Mutating a minibinder against an EVE domain-containing protein

The target is an EVE domain-containing protein from unclassified Candidatus Micrarchaeota.

Target sequence: MKPLNKRWMISFRKEKKMDDYLSVGEPLVQWLAARGEWHKIAARCTAIECLAIFKHAKRASKLYVVIRGKGGEHSNFTESLGELLLFADTVSSRDVLGLAFPADVKPLVVTQIKGMPNNWKRLSKLFNCSYLFFVQDDGQVEAHEWNKVLALKI

Starting binder sequence: DDDDEELDDVILNGDENTIWQFVVAYARRQFLVENPGVTDATIDADPAYLRRLRKYRRRFVRLIRSR

The two are predicted to dock like this:
């Protein structure tokens, strides 16, 4: 019997991130493609990150979306922002950033955002954080402009 | 660079410190996942973790200053 170790924990966490991509990321990819503006060019799922990268249909612009699932609600939100901001160093001024969550966690995510309204606005100004997506189980997507999230009702 | 670190401290003591803490939270999780022998009790003194944080801090401050 093999005890839990580094390889087991890494594999388990990667499977969780893959599940997040399939349940949240893939529906978002299809929803954006159907609208014709953003088309996926890459996805990365590791033990620590889950990211989809899109190219604009008409412009030399990319959209980087960090994808998160359910669970670990405060640390999940905080870590998603950190992951997103590390990509900000590698993007051009024409690129934009986004976050995607399952719709089930929307009240918790919005509550945390409303707890830091000035910093939320600064992320848009400093790093081109532009979109927040809530993805329903049926594949419908609530898409919000970053700053307009502060006006959402919980 | 010690001069860069002092300038970084001035920037990170302002409003951007809260935003910087999002990067710290991710970096901490990233390092723990990548290094199972490291624990919450030992990570803050881990030399490799501290090097990674300094690298990310320089990148973050550079990005803030470019905006």
């Amino acid at each position: 019997m093999k005890p839990l170790n580094k390889r087991w924990m890494i594999s388990f966490r990667k499977e969780k991130k893959m599940d997040d991509y399939l349940s949240v990321g893939e529906p978002l990819v299809q929803w954006l493609a159907a609208r014709g503006e953003w088309h996926k060019i890459a996805a990365r799922c590791t033990a620590i990150e889950c990211l989809a990268i899109f190219k604009h249909a008409k412009r030399a612009s990319k959209l980087y979306v960090v994808i998160r699932g359910k669970g670990g609600e405060h640390s999940n939100f905080t870590e998603s922002l950190g992951e997103l901001l590390l990509f900000a160093d590698t993007v051009s001024s024409r690129d934009v950033l986004g976050l995607a969550f399952p719709a089930d966690v929307k009240p918790l995510v919005v509550t945390q955002i409303k707890g830091m309204p000035n910093n939320w606005k600064r992320l848009s100004k400093l790093f081109n954080c532009s979109y927040l997506f809530f993805v329903q189980d049926d594949g419908q997507v609530e898409a919000h402009e970053w700053n307009k999230v502060l006006a959402l009702k919980i | 660079d010690d001069d860069d670190e002092e300038l970084d401290d001035v920037i990170l003591n302002g409003d951007e410190n809260t935003i910087w803490q999002f990067v710290v939270a991710y970096a901490r999780r990233q390092f723990l996942v990548e290094n199972p022998g490291v624990t919450d009790a030992t990570i803050d003194a881990d030399p490799a973790y501290l090097r990674r944080l300094r690298k990310y801090r320089r990148r973050f401050v550079r990005l803030i200053r470019s905006r």

All structures and effects described here are model-based predictions, untested by experiment.

The first design carries T18S+F22K+R59K. In its parent, the starting binder, Thr18 rests on target Asn119, and Phe22 on target Thr78, Leu81 and Met116. Binder Arg59 hydrogen-bonds to the backbone of target Leu86 and forms a salt bridge with Asp89. If these mutations go ahead, the parent is predicted to be by far the better binder. The variant cannot be placed reliably on the target. A charge in place of the packed ring is a plausible cause, although the effects cannot be separated.

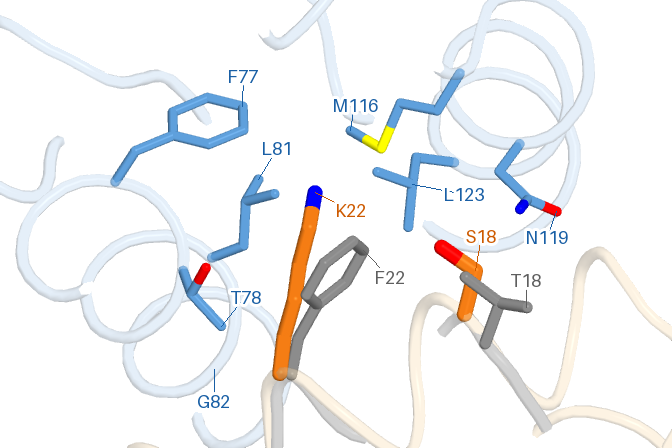
F22K+T18S laid onto the parent's pose near target Thr78, Leu81, Met116 and Asn119, with old side chains gray, new ones orange and target residues blue. Dashes in these pictures mark polar contacts in a single prediction; only those that persist from model to model count as bonds in the text.

In P36V+L63K+I64L, the original Pro36 touches target Lys6, Leu63 touches target Ala88, Asp89 and Phe127, and Ile64 also meets Phe127. The binder ends up with about the same predicted affinity. Val36 keeps the proline's contact, Lys63 stays on Phe127 and hydrogen-bonds to the Ala88 backbone, and Leu64 covers target Leu126 and Phe127. These positions seem to accept some variety.

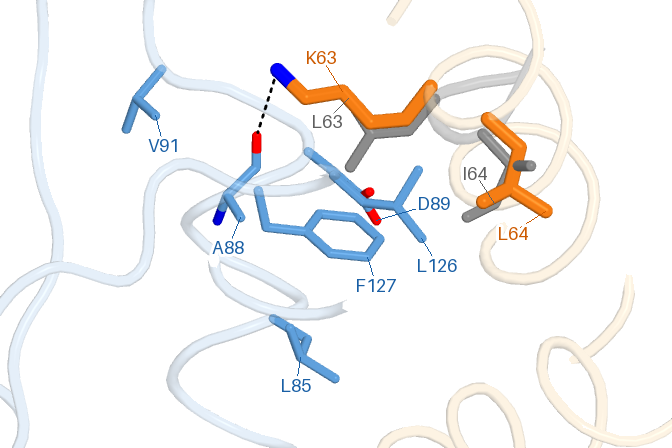
L63K+I64L beside target Ala88, Asp89, Leu126 and Phe127.

R29K alters an arginine in the binder's second helix that lies against target Ile48 and pairs with Glu79, close to the target's Arg13. Modelled binding rises, and this design becomes the parent. Lys29 preserves the packing and salt bridge without approaching Arg13, which suggests relief of repulsion between positive charges.

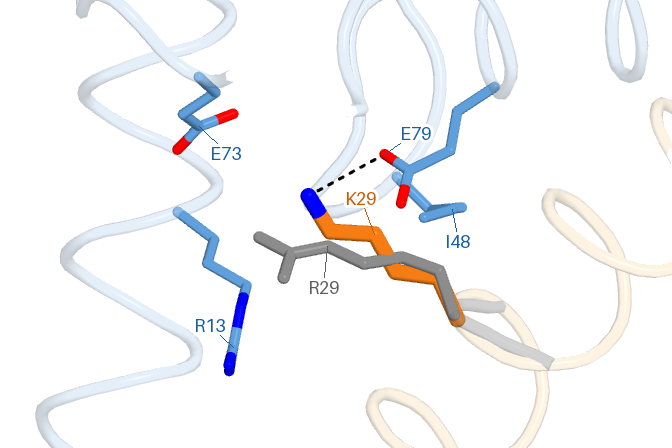
R29K among target Arg13, Ile48, Glu73 and Glu79.

Y26K+V38Q+R59F replaces Tyr26, which lies across target Ile48, Gly82, Glu83 and Leu86, the loop residue Val38, which grazes target Lys6, and Arg59, the partner of target Leu86 and Asp89. Relative to the parent, predicted affinity decreases sharply. No dependable binding geometry emerges, perhaps because aromatic packing and the arginine's polar bonds are removed together.

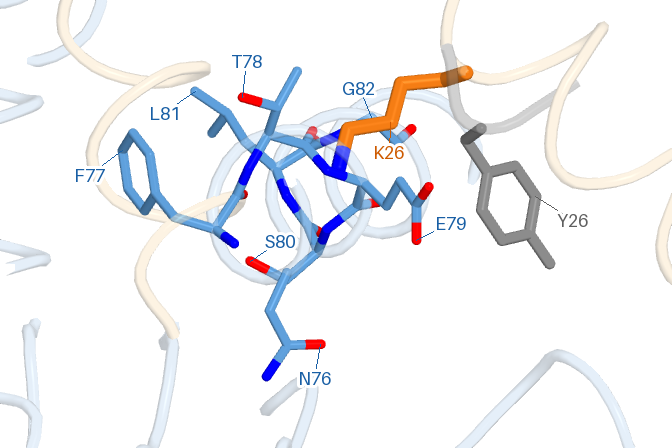
Y26K laid onto the parent's pose, beside target residues Asn76 to Gly82.

D15T changes an aspartate early in the second helix that only brushes target Asn119. With this mutation, the parent is predicted to be outperformed, and D15T is carried forward with R29K. Thr15 rests against target Arg122. Binder Ile19 gains contact with target Leu85, and Phe22 with target Leu123, while binder Leu63 and Arg67 leave target Phe127. Removing the carboxylate may let the helix settle more closely onto the leucines.

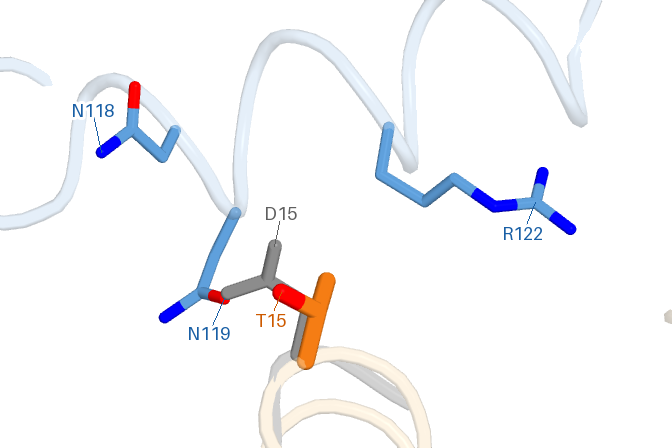
D15T near target Asn118, Asn119 and Arg122.

T18S, now alone, takes a methyl group from the threonine that leans on target Asn119. The design is expected to bind about as well as before and is not retained. Ser18 scarcely reaches Asn119, so this packing appears to contribute little.

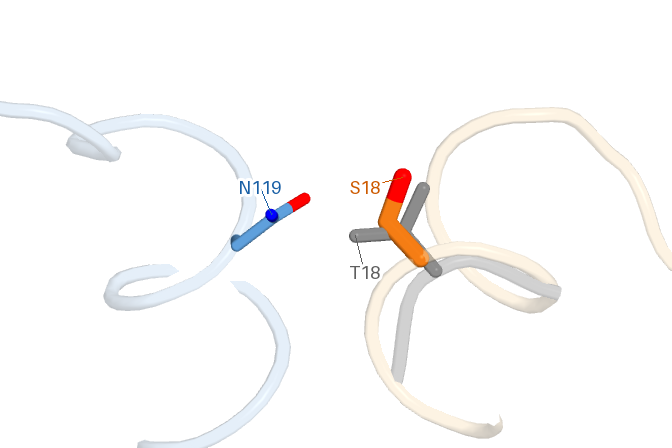
T18S beside target Asn119.

The next design is F22M+A25V+R59E. In the parent, Phe22 sits among target Thr78, Leu81, Leu85, Met116 and Leu123, Ala25 skims target Thr78 and Glu79, and Arg59 holds target Leu86 and Asp89. Computed binding drops steeply. Val25 makes fuller contact than alanine, but Met22 misses Leu85 and Leu123, and Glu59 loses the backbone hydrogen bond while bringing a negative charge up to Asp89. Poorer packing and repulsion could both contribute.

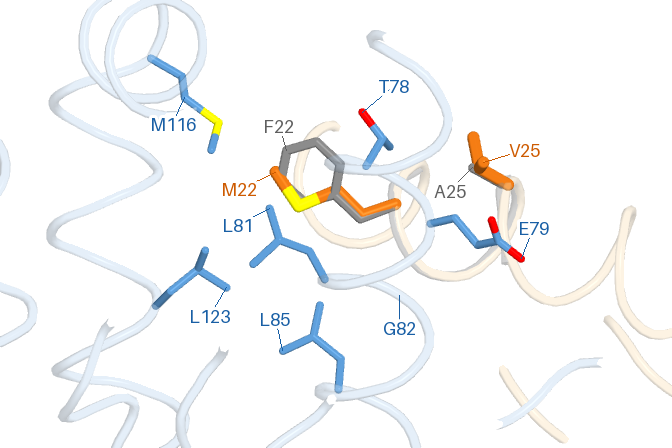
F22M+A25V with target Thr78, Glu79, Leu81, Leu85, Met116 and Leu123.

R59A isolates the third-helix arginine that bonds to the target's Leu86 backbone and Asp89 side chain. Predicted affinity decreases greatly from that of the parent. Ala59 still touches Asp89 but offers neither hydrogen bond nor salt bridge. The position evidently needs more than contact, and arginine supplies reach, hydrogen-bond donors and a complementary charge.

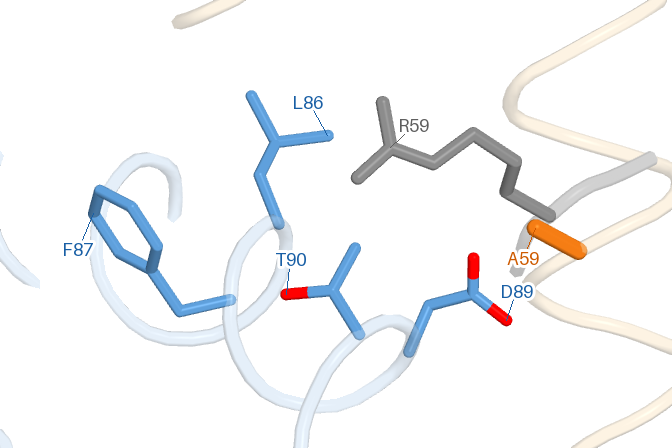
R59A near target Leu86, Phe87, Asp89 and Thr90.

T18N puts an amide in place of the threonine lying against target Asn119. If it goes ahead, the parent is expected to be matched as a binder. Asn18 adds a hydrogen bond to Asn119, but such a bond may merely replace those both groups would make with water. The parent is kept.

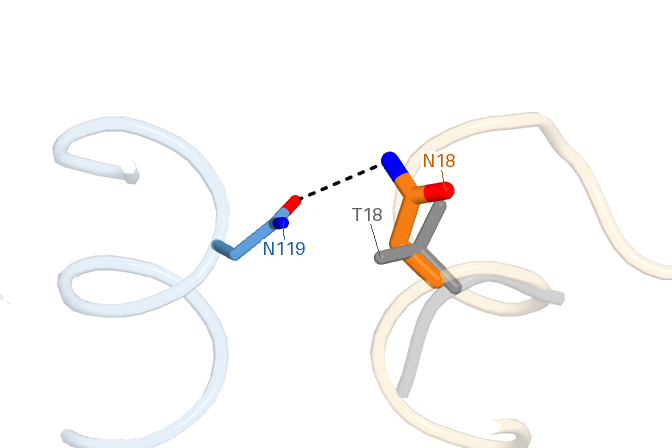
T18N beside target Asn119.

F22Q+Y56K+L63F changes Phe22, in the patch around target Leu81, Met116 and Leu123, along with Tyr56 on target Leu86 and Leu63 on target Ala88. In the model, the binder ends up binding far worse. Its placement is too uncertain to assign new contacts. A polar glutamine probably suits the hydrophobic patch poorly, though the other mutations may share the blame.

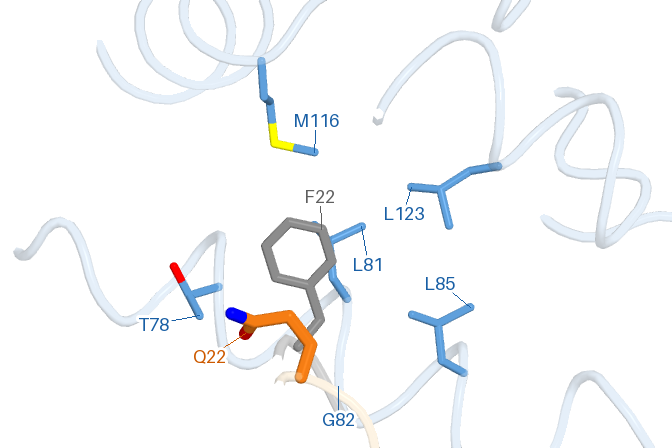
F22Q with target Thr78, Leu81, Leu85, Met116 and Leu123.

R62M replaces a third-helix arginine that makes only glancing contact with target Asp89. Binding drops, according to the model. Met62 has no lasting partner, and binder Ile19 and Phe22 lose target Leu85 and Leu123, respectively. A new salt bridge from binder Glu16 to target Arg122 and renewed contact with target Phe127 do not compensate. Arg62 may help through longer-range attraction to Asp89.

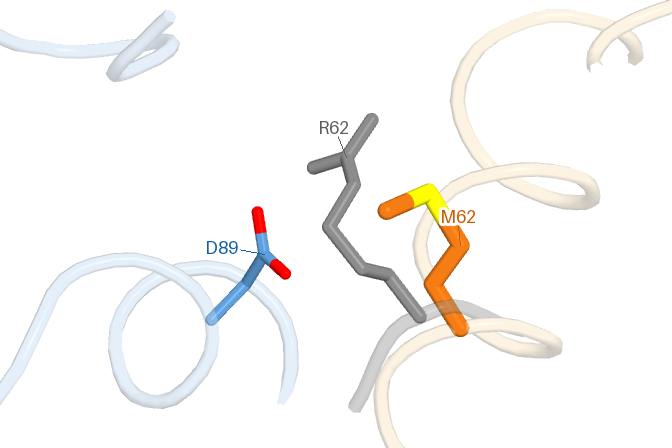
R62M near target Asp89.

In D9G+T18S+F31H, only Thr18 has a steady target partner, Asn119; Asp9 in the binder's first helix and Phe31 in its second have none. Predicted affinity increases over the parent, and all three mutations are carried forward. Gly9 and His31 make no persistent contact either, Ser18 only grazes Asn119, and binder Lys29 loses its salt bridge to target Glu79. The contacts do not explain the gain. Since T18S alone is neutral, an indirect effect of the other mutations is possible.

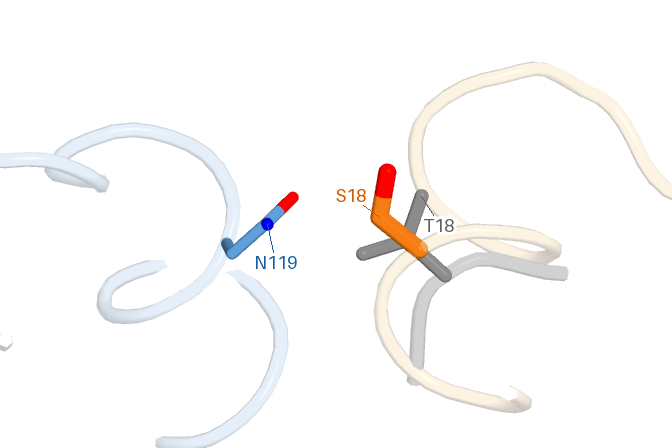
T18S, from D9G+T18S+F31H, beside target Asn119.

T15D restores aspartate where the parent's threonine rests on target Arg122. If this reversion is made, the parent is predicted to remain the better binder. Asp15 forms a salt bridge with Arg122, yet binder Phe22 loses target Leu123 and Ile64 loses target Leu126. As with D15T, the result suggests that aspartate here disfavors hydrophobic packing elsewhere, at a cost the ion pair does not repay.

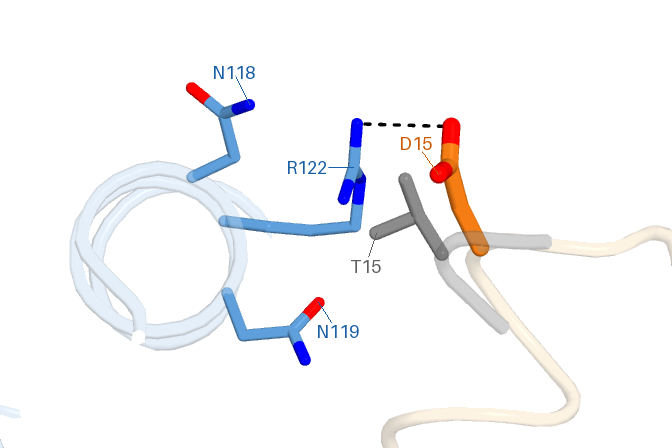
T15D near target Asn118, Asn119 and Arg122.

Y56D exchanges the third-helix tyrosine that covers target Leu86 for a short acidic residue. The binder ends up with weaker predicted binding. Asp56 still touches Leu86, but binder Phe22 and Ile64 part from target Leu123 and Leu126, and binder Arg67 loses a hydrogen bond to the target's Ala88 backbone. A carboxylate is probably a poor neighbor for leucine, and salt bridges gained elsewhere do not make up the difference.

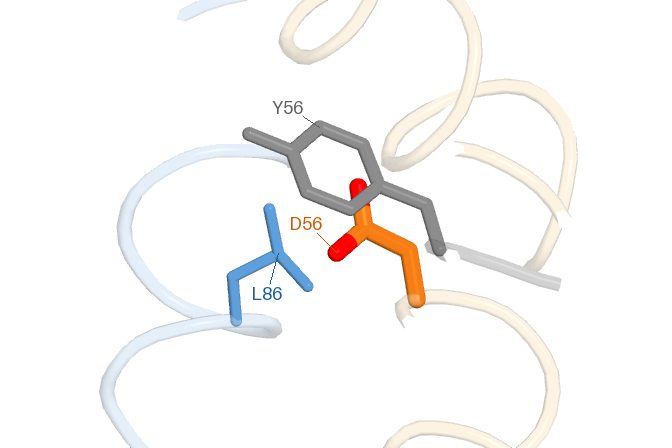
Y56D beside target Leu86.

V23I+A25E+Q30E falls entirely in the second helix, where Val23 meets target Leu85 and Leu86, Ala25 lightly touches target Thr78 and Glu79, and Gln30 meets target Ile48. Modelled binding falls. Ile23 and Glu30 keep their predecessors' partners and Glu25 hydrogen-bonds to Thr78, but binder Ile19 and Phe22 lose Leu85, and Phe22 also loses target Leu123. Added bulk, or added negative charge near Glu79, may shift the helix.

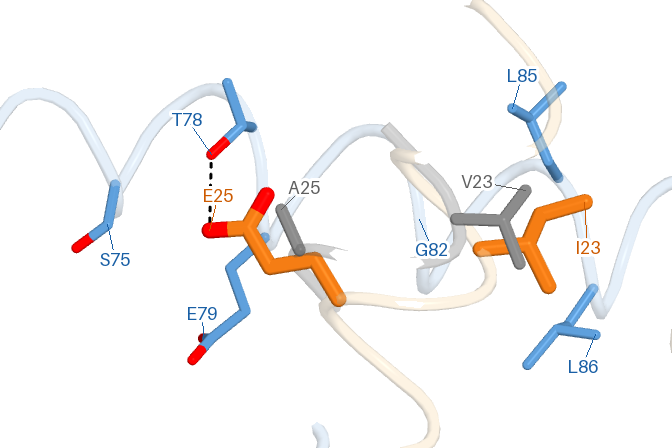
V23I+A25E with target Thr78, Glu79, Leu85 and Leu86.

Y56F+F60E+I64K alters the third helix, where Tyr56 contacts target Leu86, Phe60 just reaches target Leu85, and Ile64 lies on target Leu126. With the parent as reference, computed affinity decreases sharply. The model finds no convincing arrangement of the complex. Charges facing these leucines are a likely cause, and losing Phe60 might also disturb the binder's own fold.

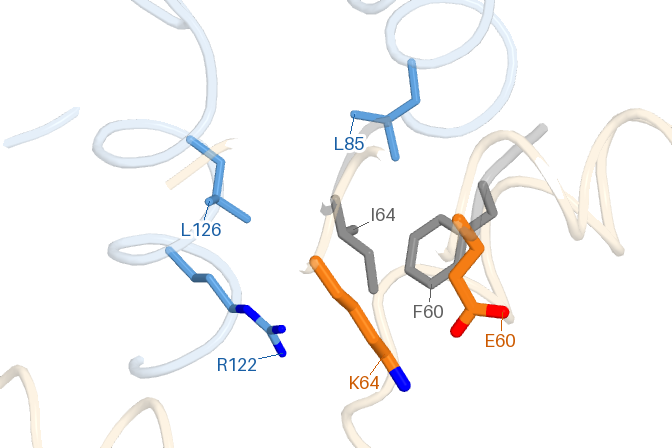
F60E+I64K near target Leu85, Arg122 and Leu126.

T15A trims the threonine that contacts target Arg122. With this mutation, the design is predicted to match the parent, which is retained. Ala15 still meets Arg122, so the earlier benefit at this position probably comes from removing aspartate and owes little to threonine's hydroxyl.

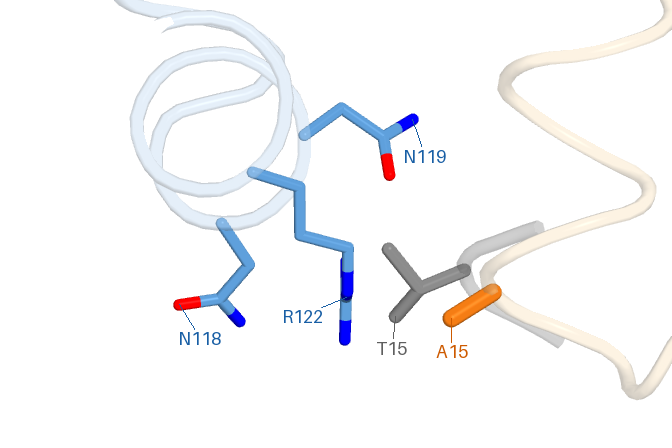
T15A near target Asn118, Asn119 and Arg122.

Y26W enlarges the binder ring that now spans target Glu79, Gly82, Glu83 and Leu86. The design ends up binding worse in the model. Trp26 reaches target Ile48 but gives up Leu86, while binder Ile19 and Phe22 lose target Leu85, and Phe22 also loses target Leu123. The space over Gly82 seems to fit tyrosine better than the bulkier indole.

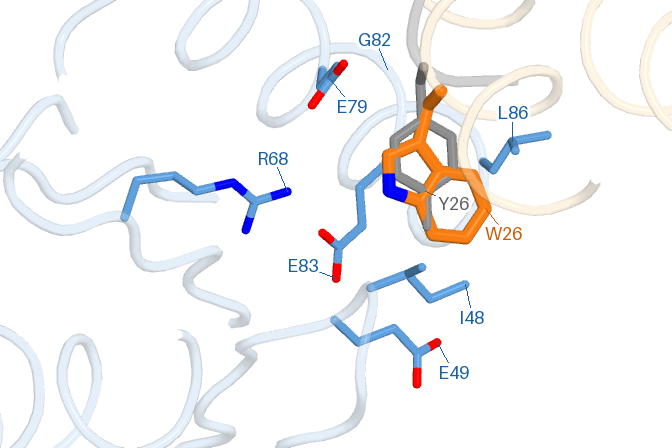
Y26W among target Ile48, Glu79, Gly82, Glu83 and Leu86.

F22L+Y56R+R67Y replaces Phe22 in the target's hydrophobic patch, Tyr56 on target Leu86, and the terminal Arg67, which hydrogen-bonds to the backbone of target Ala88 and Leu126. Predicted binding drops a long way. Leu22 reaches only target Thr78 and Leu81, Arg56 stays on Leu86, and Tyr67 finds no stable partner. Binder Arg59 also loses its backbone hydrogen bond. The decline probably reflects several of these losses together.

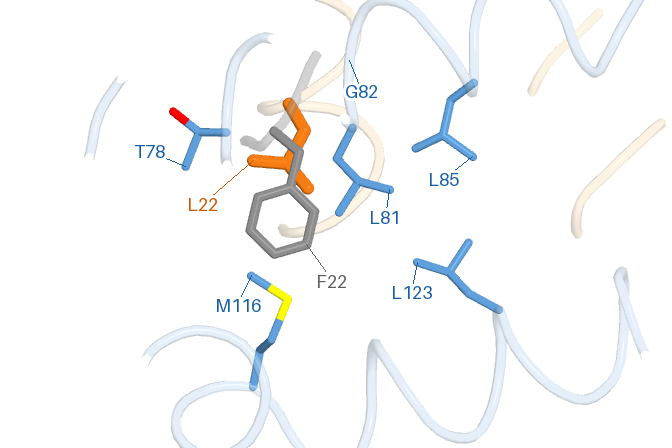
F22L with target Thr78, Leu81, Leu85, Met116 and Leu123.

The best design overall is D9G+D15T+T18S+R29K+F31H, which has a confidently modelled interface and is predicted to bind far better than the starting binder.

Final binder sequence: DDDDEELDGVILNGTENSIWQFVVAYARKQHLVENPGVTDATIDADPAYLRRLRKYRRRFVRLIRSR

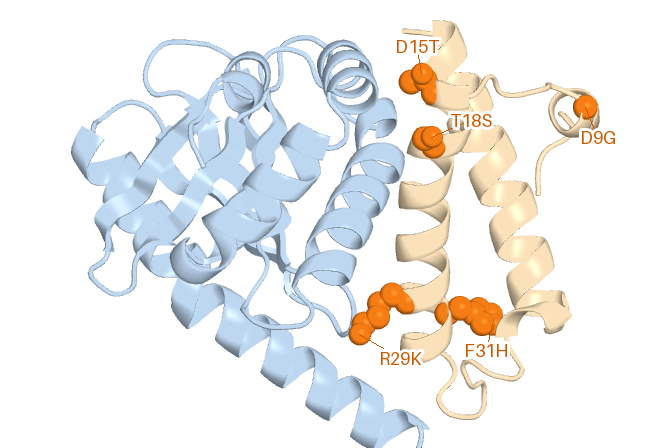
The final complex, with the target pale blue, the binder pale orange and side chains that differ from the start as orange spheres.

The predictions favor a binder whose second helix lays Ile19, Phe22, Val23 and Tyr26 across the target surface formed by Leu81, Leu85, Leu86, Met116 and Leu123. Tyrosine is preferred to tryptophan at position 26. Every design that replaces Phe22 fares much worse, although none changes it alone. On the third helix, the clearest requirement is Arg59, which engages the target's Leu86 backbone and Asp89. Nearby, binder Tyr56 is preferred to aspartate and Arg62 to methionine, while Arg67 adds hydrogen bonds to the target backbone whose separate value is unknown.

Around this core, the predictions favor lysine over arginine at binder position 29, near target Arg13, and a small neutral residue over aspartate at position 15. Position 18 accepts threonine, serine or asparagine, and Gly9 and His31 are supported only as part of a combined change. The predictions argue against placing charges on the target's leucine surface, and against gaining peripheral salt bridges at the expense of packing on target Leu85 and Leu123.